# Recognizing a mixed polar and nonpolar surface on HypA

A surface that mixes small nonpolar side chains, exposed backbone and charged groups poses a chemical dilemma: covering its hydrocarbon also strips water from its polar neighbours. An antibody Fv faced this problem on HypA, a nickel metallochaperone of hydrogenase maturation, from the Terrabacteria group.

Target sequence: MHELAAAQDVLKVVLETAQAQRARRVTAISLKVGRLYAIDQIESLIAALASGTIAEGARLEIEAVPGPGLAVESLEVE

Starting Fv: VH: EVQLQQSGPELVKPGASVKVSCKASGYTFTYKAQYWVKQNHGESLEWIAYIQLDTGYAFYNQKFQGKATVTLDKSSSTAFMHLNSLTSEDSAVYYCARHYRGDEFWGQGTLVTVSA VL: QAVVTQESALTTSPGETVTLTCRSSTGAIDLLQSVNWVQEKPDHLFSGLIGVNFDRAPGVPARFSGSLTGDKAVLTITGAQTEDEAIYFCALTFLAYRVFGGGTKLTVL

Backbone model:
Amino acid sequence: MHELAAAQDVLKVVLETAQAQRARRVTAISLKVGRLYAIDQIESLIAALASGTIAEGARLEIEAVPGPGLAVESLEVE
Amino acid sequence: EVQLQQSGPELVKPGASVKVSCKASGYTFTYKAQYWVKQNHGESLEWIAYIQLDTGYAFYNQKFQGKATVTLDKSSSTAFMHLNSLTSEDSAVYYCARHYRGDEFWGQGTLVTVSA
Amino acid sequence: QAVVTQESALTTSPGETVTLTCRSSTGAIDLLQSVNWVQEKPDHLFSGLIGVNFDRAPGVPARFSGSLTGDKAVLTITGAQTEDEAIYFCALTFLAYRVFGGGTKLTVL
Repeated sequence: MHELAAAQDVLKVVLETAQAQRARRVTAISLKVGRLYAIDQIESLIAALASGTIAEGARLEIEAVPGPGLAVESLEVE
Repeated sequence: EVQLQQSGPELVKPGASVKVSCKASGYTFTYKAQYWVKQNHGESLEWIAYIQLDTGYAFYNQKFQGKATVTLDKSSSTAFMHLNSLTSEDSAVYYCARHYRGDEFWGQGTLVTVSA
Repeated sequence: QAVVTQESALTTSPGETVTLTCRSSTGAIDLLQSVNWVQEKPDHLFSGLIGVNFDRAPGVPARFSGSLTGDKAVLTITGAQTEDEAIYFCALTFLAYRVFGGGTKLTVL
């Protein structure tokens, strides 16, 4: 699944970045989402995949961008 | 507080299907996903599936692809797991579980017995 | 596929400290895997004990604590009590996929 694989990659980056900063929680995730992805599907998949992780319940801030890519812009952590 | 109530035990014949329900009550709106788990006779646990509670989108353990289908009725706060083409190997106790911020709440289990 | 390994059984006495371990076949356990500890008491009564960041679930006694030690996850019961006799599962969750350990049967004599 195109959106599922992308959402998994996003969450992996989020958790790896948070671990590197020794964060206890991820409170927000900022994404740039290209036109090849359904934004509502990406948002829903990330929320589900984050359940039970330190990113559970994180606020997603999504910016639609031209181009095909999907990228993590920034995180807020505690 | 949060309670997951599952449907009662099922006794079915080989080849039949069963639908297990899991109804949430109490303070549950912060949960995003639910697990389904099989407990085998030897007491080992296998994860079956994970369902997103706001969309009904589901993820399956490859071992249960084609065997299990999980769905959600948001209006009743009830999740369902459908098991098809049952054999004696499907006889087990099945659980639903949800977690939030380290809390994990389990249903009471649903015994499924497949008997000729 | 990851295999999660736990001691099959441990015996302790009231008041003693006991440690249960959880290892992954894929390497060291870290915060990328959401480590959960779940207790099964008689009559298939499952309840969460320790979640991600090793937070205790509400109502879980302070004698239960979780940690990462070396390459493994550890559940410690400091001052075991007779009601702690149960089966303890660890579960690793990564990107929605969950793998359970085989469970440790703890006997408190």

HC and LC denote the binder's heavy and light chains, each numbered sequentially. All structures and binding effects were computed rather than measured, and could be mistaken.

## The second and third CDR loops

The first variant combined HC T55N in CDR-H2 with HC H99F in CDR-H3. The starting design had no reliable placement on HypA, so neither original residue had assignable contacts. Introduced into that design, the pair produced a predicted loss in binding. The placement remained uncertain, leaving no structural explanation, and the starting design stayed the running best.

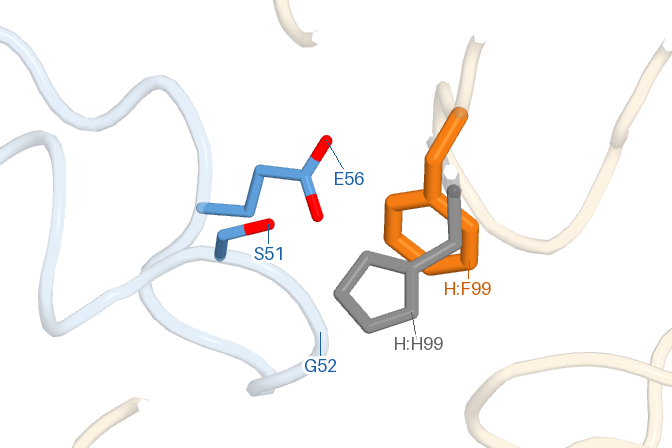
HC H99F is shown with the old side chain in gray, the new one in orange, and target Ser51, Gly52 and Glu56 in blue. In every panel, a dashed line is a polar contact in that particular model; only those that persist from model to model count as bonds in the text.

The next variant paired HC Y57V in CDR-H2 with LC F94Y in CDR-L3, again without known prior contacts. Its predicted affinity was higher than that of the running best, and both mutations were kept. In the now defined complex, HC Val57 packed against Ala48 on a target helix, while LC Tyr94 grazed target Lys12. A compact valine may have suited the alanine's methyl group, but neither mutation could be credited alone.

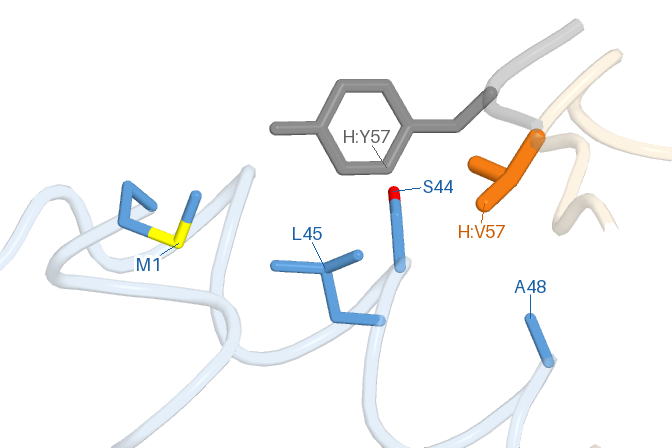
HC Y57V is shown with target Met1, Ser44, Leu45 and Ala48.

HC R101K and LC A96I came together. In CDR-H3, Arg101 had lain near the similarly charged target Arg25; in CDR-L3, Ala96 had brushed target Leu49. The computed verdict was greatly reduced binding, and the pair was dropped. The binder could no longer be placed reliably. Lysine preserved the positive charge and isoleucine added branched bulk, but the cause of the loss was unresolved.

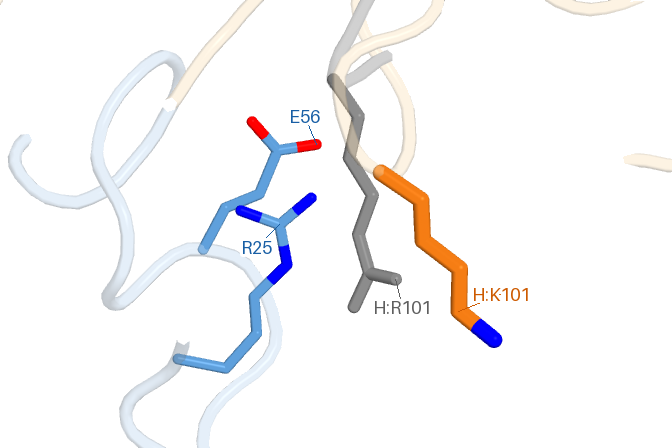
HC R101K is shown with target Arg25 and Glu56.

LC V52P replaced a CDR-L2 valine that rested against Thr53 and Ile54 in a target loop. Binding after this mutation was predicted to fall, so valine stayed. Proline only skimmed target Gly52. Its ring, which constrains the backbone, probably could not present the same nonpolar surface to the loop.

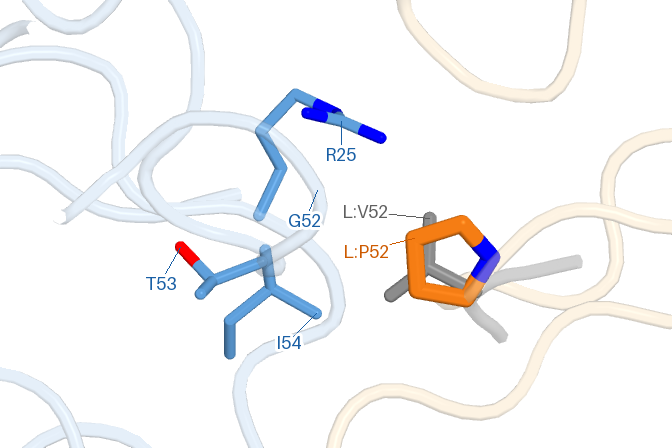
LC V52P is shown with target Arg25, Gly52, Thr53 and Ile54.

## CDR-H2 and the helix bearing target Ala48

HC Q52H exchanged a glutamine that lay against target Ala48. In the modelled complex this was an affinity-enhancing change, and it entered the running best. Histidine covered both target Ala47 and Ala48, although the backbone of LC Leu31 lost a hydrogen bond to target Gln19. A small, flat ring plausibly fitted the shallow surface of two alanines better than a flexible amide side chain.

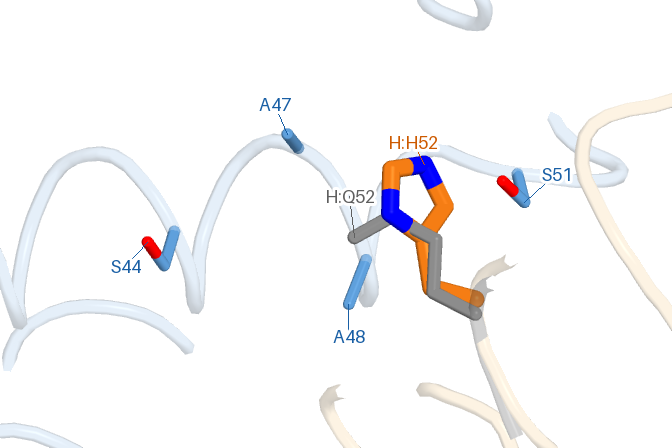
HC Q52H is shown with target Ser44, Ala47, Ala48 and Ser51.

HC H52F then replaced the histidine on those two alanines. Introduced into the running best, it produced a predicted loss in binding, and histidine was retained. Phenylalanine reached both alanines, but HC Tyr50 lost its packing against target Ser51, as did HC Val57 against target Ser44. The larger, nonpolar ring may have displaced its neighbours without gaining new partners.

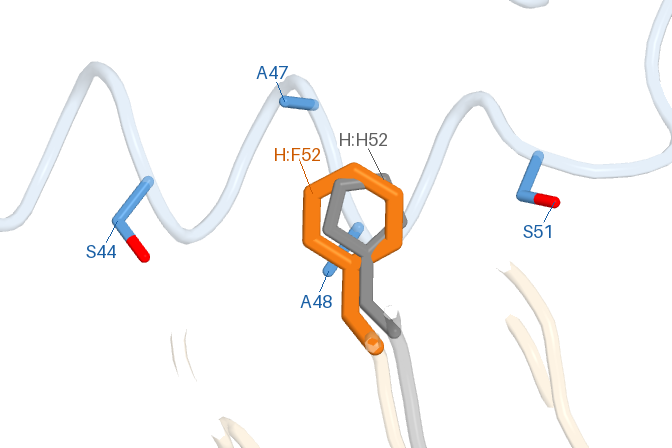
HC H52F is shown with target Ser44, Ala47, Ala48 and Ser51.

## CDR-L1 and CDR-L2

LC L31G removed a CDR-L1 side chain that leaned on Gln19 in the target's first helix. The variant's predicted affinity was about the same as that of the running best, and it was not adopted. Glycine scarcely reached target Gln19, suggesting that leucine's contact with this polar residue had contributed little.

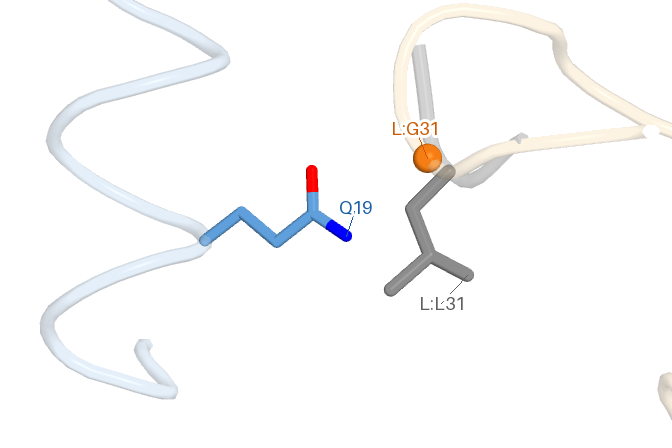
LC L31G is shown with target Gln19.

LC S34I altered a CDR-L1 serine that hydrogen-bonded to the backbone of target Gly52. The computed verdict was essentially unchanged binding, and serine stayed. Isoleucine instead packed against target Thr53, so nonpolar contact may have offset the lost bond, or neither interaction mattered much.

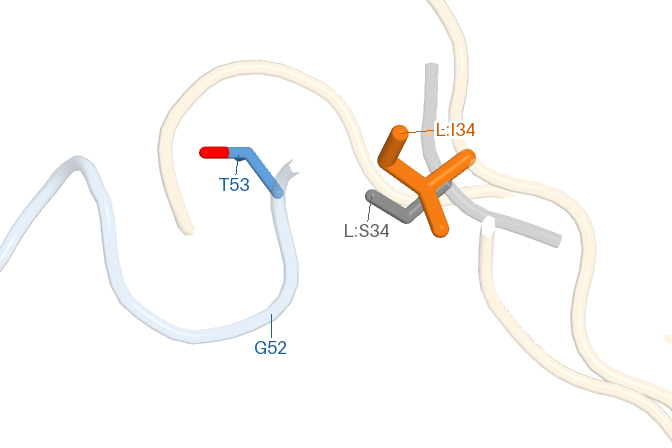
LC S34I is shown with target Gly52 and Thr53.

LC N53Y replaced a CDR-L2 asparagine that lay against Arg24 on a target strand and hydrogen-bonded to its backbone. Predicted binding afterwards was reduced, and the mutation was discarded. Tyrosine bonded to target Arg24 through its own backbone and contacted target Arg25 and Ile54. LC Asp30 and Leu31 gained contacts with target Gln19, but LC Val52 left target Thr53 and Ile54, and HC Tyr100 left target Glu56. Accommodating the ring apparently shifted the binder at a net cost.

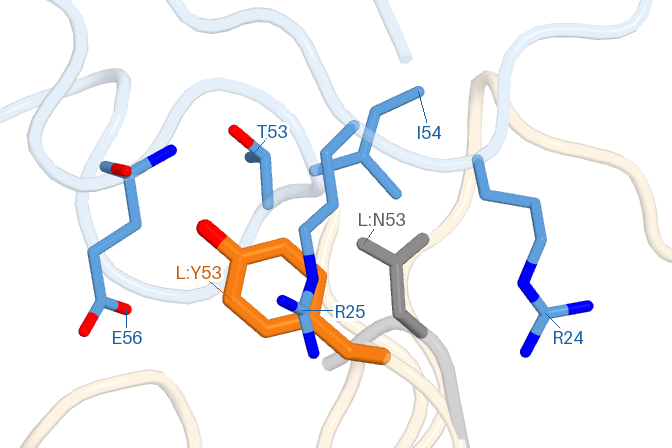
LC N53Y is shown with target Arg24, Arg25, Thr53, Ile54 and Glu56, with the old binder superimposed on the new pose.

LC L32V shortened a CDR-L1 leucine that touched target Leu15 and Glu16. In the modelled complex this was an affinity-neutral change, and it was not kept. Valine preserved both contacts, suggesting that a smaller aliphatic group sufficed. Elsewhere, LC Asp30 and the LC Leu31 backbone gained hydrogen bonds to target Gln19, while LC Leu95 lost contact with target Gln8.

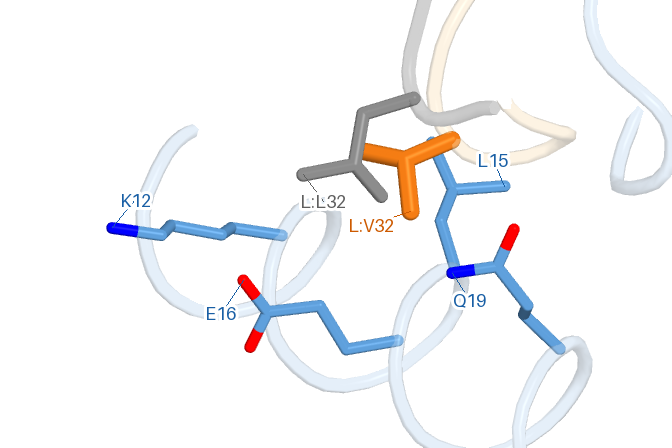
LC L32V is shown with target Lys12, Leu15, Glu16 and Gln19.

## The target loop from Ser51 to Gly57

HC Y50L replaced a CDR-H2 tyrosine that packed against target Ala48 and Ser51, hydrogen-bonding to the alanine's backbone and to the serine. Introduced into the running best, it produced a predicted gain in binding and was carried forward. Leucine retained only the packing against target Ser51. HC Lys32 gained contact with target Glu56, while HC Phe59 lost contact with target Leu4. The contacts alone did not explain the gain. Possibly the tyrosine's hydrogen bonds had barely repaid the cost of shedding water, and a smaller residue let the binder settle more comfortably.

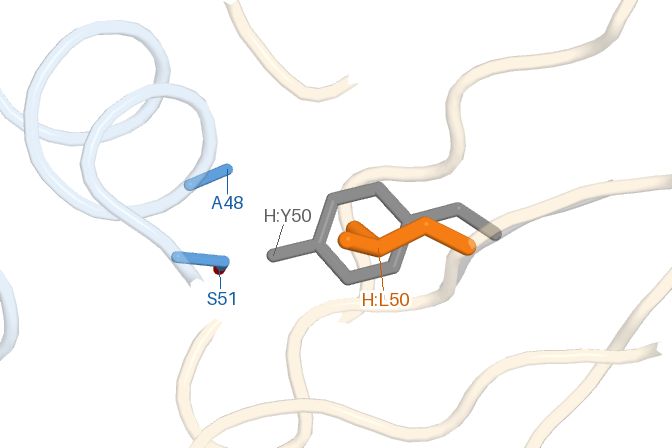
HC Y50L is shown with target Ala48 and Ser51.

HC Y100S was combined with LC L31G. The CDR-H3 tyrosine had rested on target Glu56, while the leucine by then only grazed target Gln19. Predicted affinity roughly matched that of the running best, and neither mutation was kept. Serine and glycine made only marginal contact with those respective partners, implying that neither larger side chain was essential.

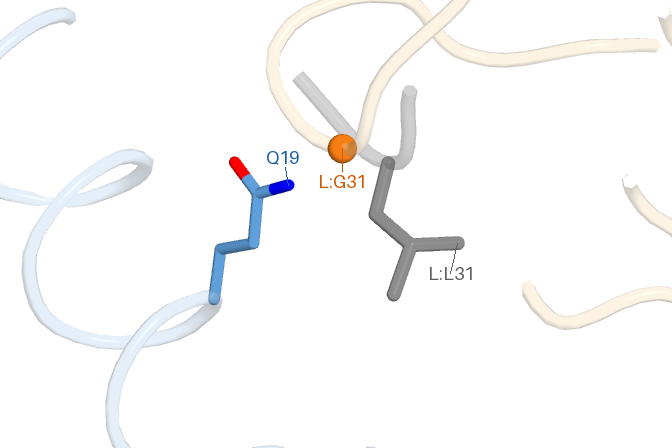
LC L31G is shown with target Gln19.

HC R101Y replaced the arginine that packed against target Arg25 despite their like charges, and whose backbone hydrogen-bonded to target Glu56. The computed verdict was much the same binding, so arginine remained. Tyrosine contacted both target residues, forming hydrogen bonds to Arg25 and the Glu56 backbone. Relieving the apparent repulsion brought no net benefit, perhaps because the nearby glutamate had already tempered it.

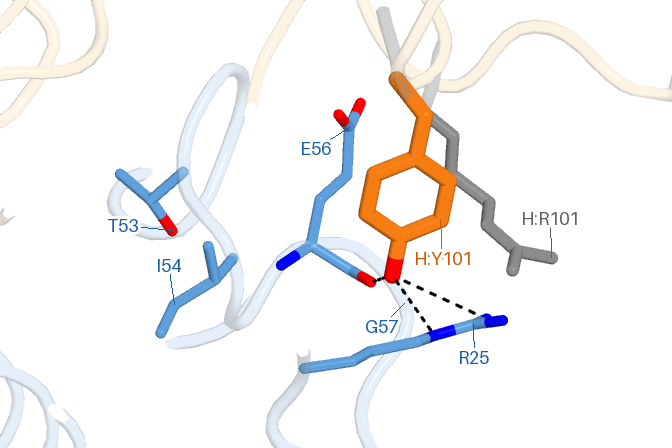
HC R101Y is shown with target Arg25, Thr53, Ile54, Glu56 and Gly57.

## The target's first helix and neighbouring strand and loop

LC N53D accompanied LC L95W. The asparagine had contacted target Arg24 and hydrogen-bonded to its backbone, and the CDR-L3 leucine had touched target Gln8 and Leu11. Binding after the pair was predicted to weaken, and both were dropped. Aspartate stayed against target Arg24, trading the backbone bond for a salt bridge, while tryptophan added target Lys12 and Leu49 to leucine's partners. HC Tyr100 gained a hydrogen bond to target Arg25, but HC His99 lost contact with target Gly52. Desolvating the carboxylate or accommodating the indole may have outweighed the new contacts; the effects could not be separated.

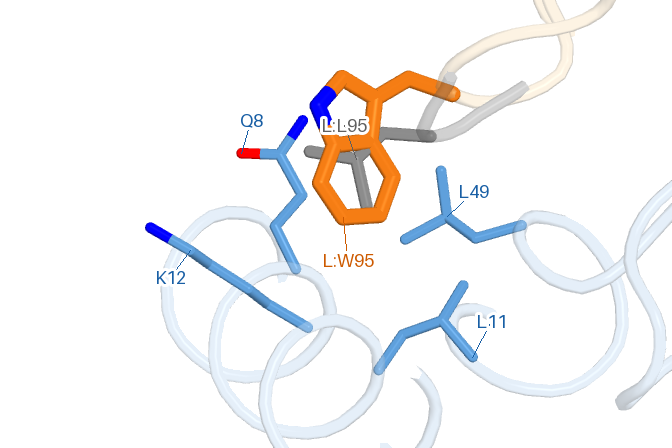
LC L95W is shown with target Gln8, Leu11, Lys12 and Leu49.

LC L32V recurred, now with HC Leu50 present, at the leucine that still touched target Leu15 and Glu16. In the modelled complex it was again affinity-neutral and was left out. Valine held both contacts, supporting the inference that either side chain could cover this patch of helix.

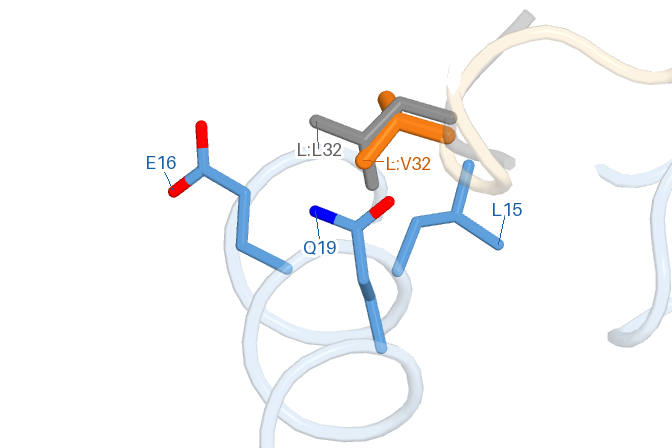
LC L32V is shown with target Leu15, Glu16 and Gln19.

HC K32S was paired with LC S34G. The CDR-H1 lysine had lain against target Glu56, and the LC serine had hydrogen-bonded to the target Gly52 backbone. Introduced into the running best, they produced no net change in predicted binding and were not adopted. HC Ser32 had no persistent partner, and LC Gly34 only brushed target Gly52 and Thr53. HC His99 lost target Gly52, but HC Phe59, LC Thr93 and LC Tyr94 gained packing against target Leu4, Gly52 and Leu15, respectively, which may have compensated.

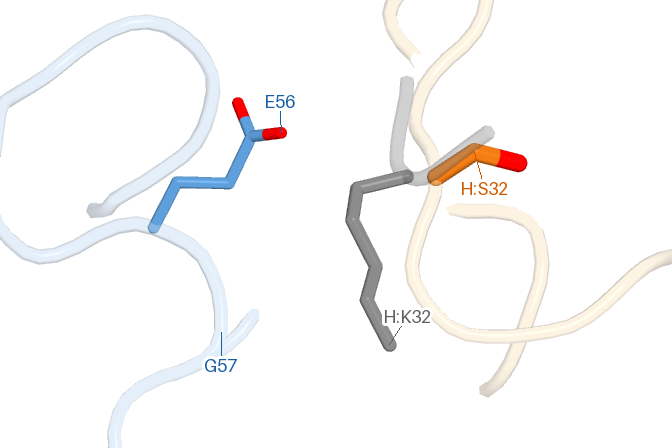
HC K32S is shown with target Glu56 and Gly57.

## The assembled interface

The best design overall carried HC Y50L, HC Q52H, HC Y57V and LC F94Y. It was predicted to bind far better than the starting design, with a confidently modelled interface.

Final Fv: VH: EVQLQQSGPELVKPGASVKVSCKASGYTFTYKAQYWVKQNHGESLEWIALIHLDTGVAFYNQKFQGKATVTLDKSSSTAFMHLNSLTSEDSAVYYCARHYRGDEFWGQGTLVTVSA VL: QAVVTQESALTTSPGETVTLTCRSSTGAIDLLQSVNWVQEKPDHLFSGLIGVNFDRAPGVPARFSGSLTGDKAVLTITGAQTEDEAIYFCALTYLAYRVFGGGTKLTVL

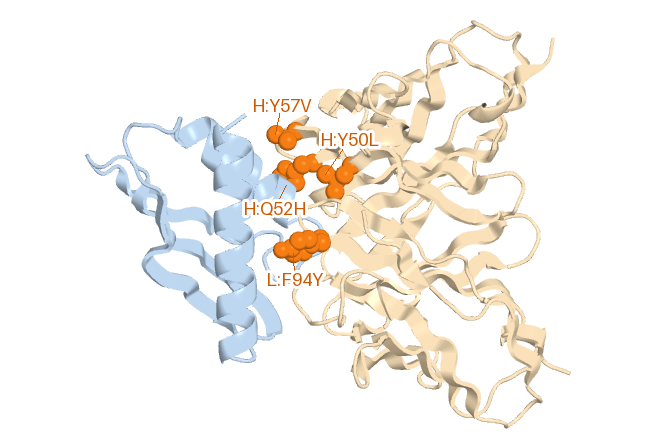
The final complex is shown with the target in pale blue, the binder in pale orange, and side chains that differ from the start as orange spheres.

The predictions favored compact CDR-H2 side chains along target Ser44 to Ser51: leucine at HC 50, histidine at HC 52 and valine at HC 57, the last tested only alongside LC Tyr94. Beside them, HC Phe59 covered target Leu45, Ala48 and Leu49, while CDR-H3 met target Gly52, Glu56 and Arg25. On the light chain, they favored valine at LC 52 against target Ile54, and a small, neutral hydrogen-bonding residue at LC 53 against target Arg24.

There was more latitude at LC 31, 32 and 34 and HC 32 and 100, and HC 101 accepted tyrosine. The predictions argued against proline at LC 52, phenylalanine at HC 52 and tyrosine at LC 53. They also disfavored HC T55N with H99F, LC N53D with L95W, and especially HC R101K with LC A96I. Overall, they favored modest side chains that fitted the surface over added bulk or a greater number of polar bonds.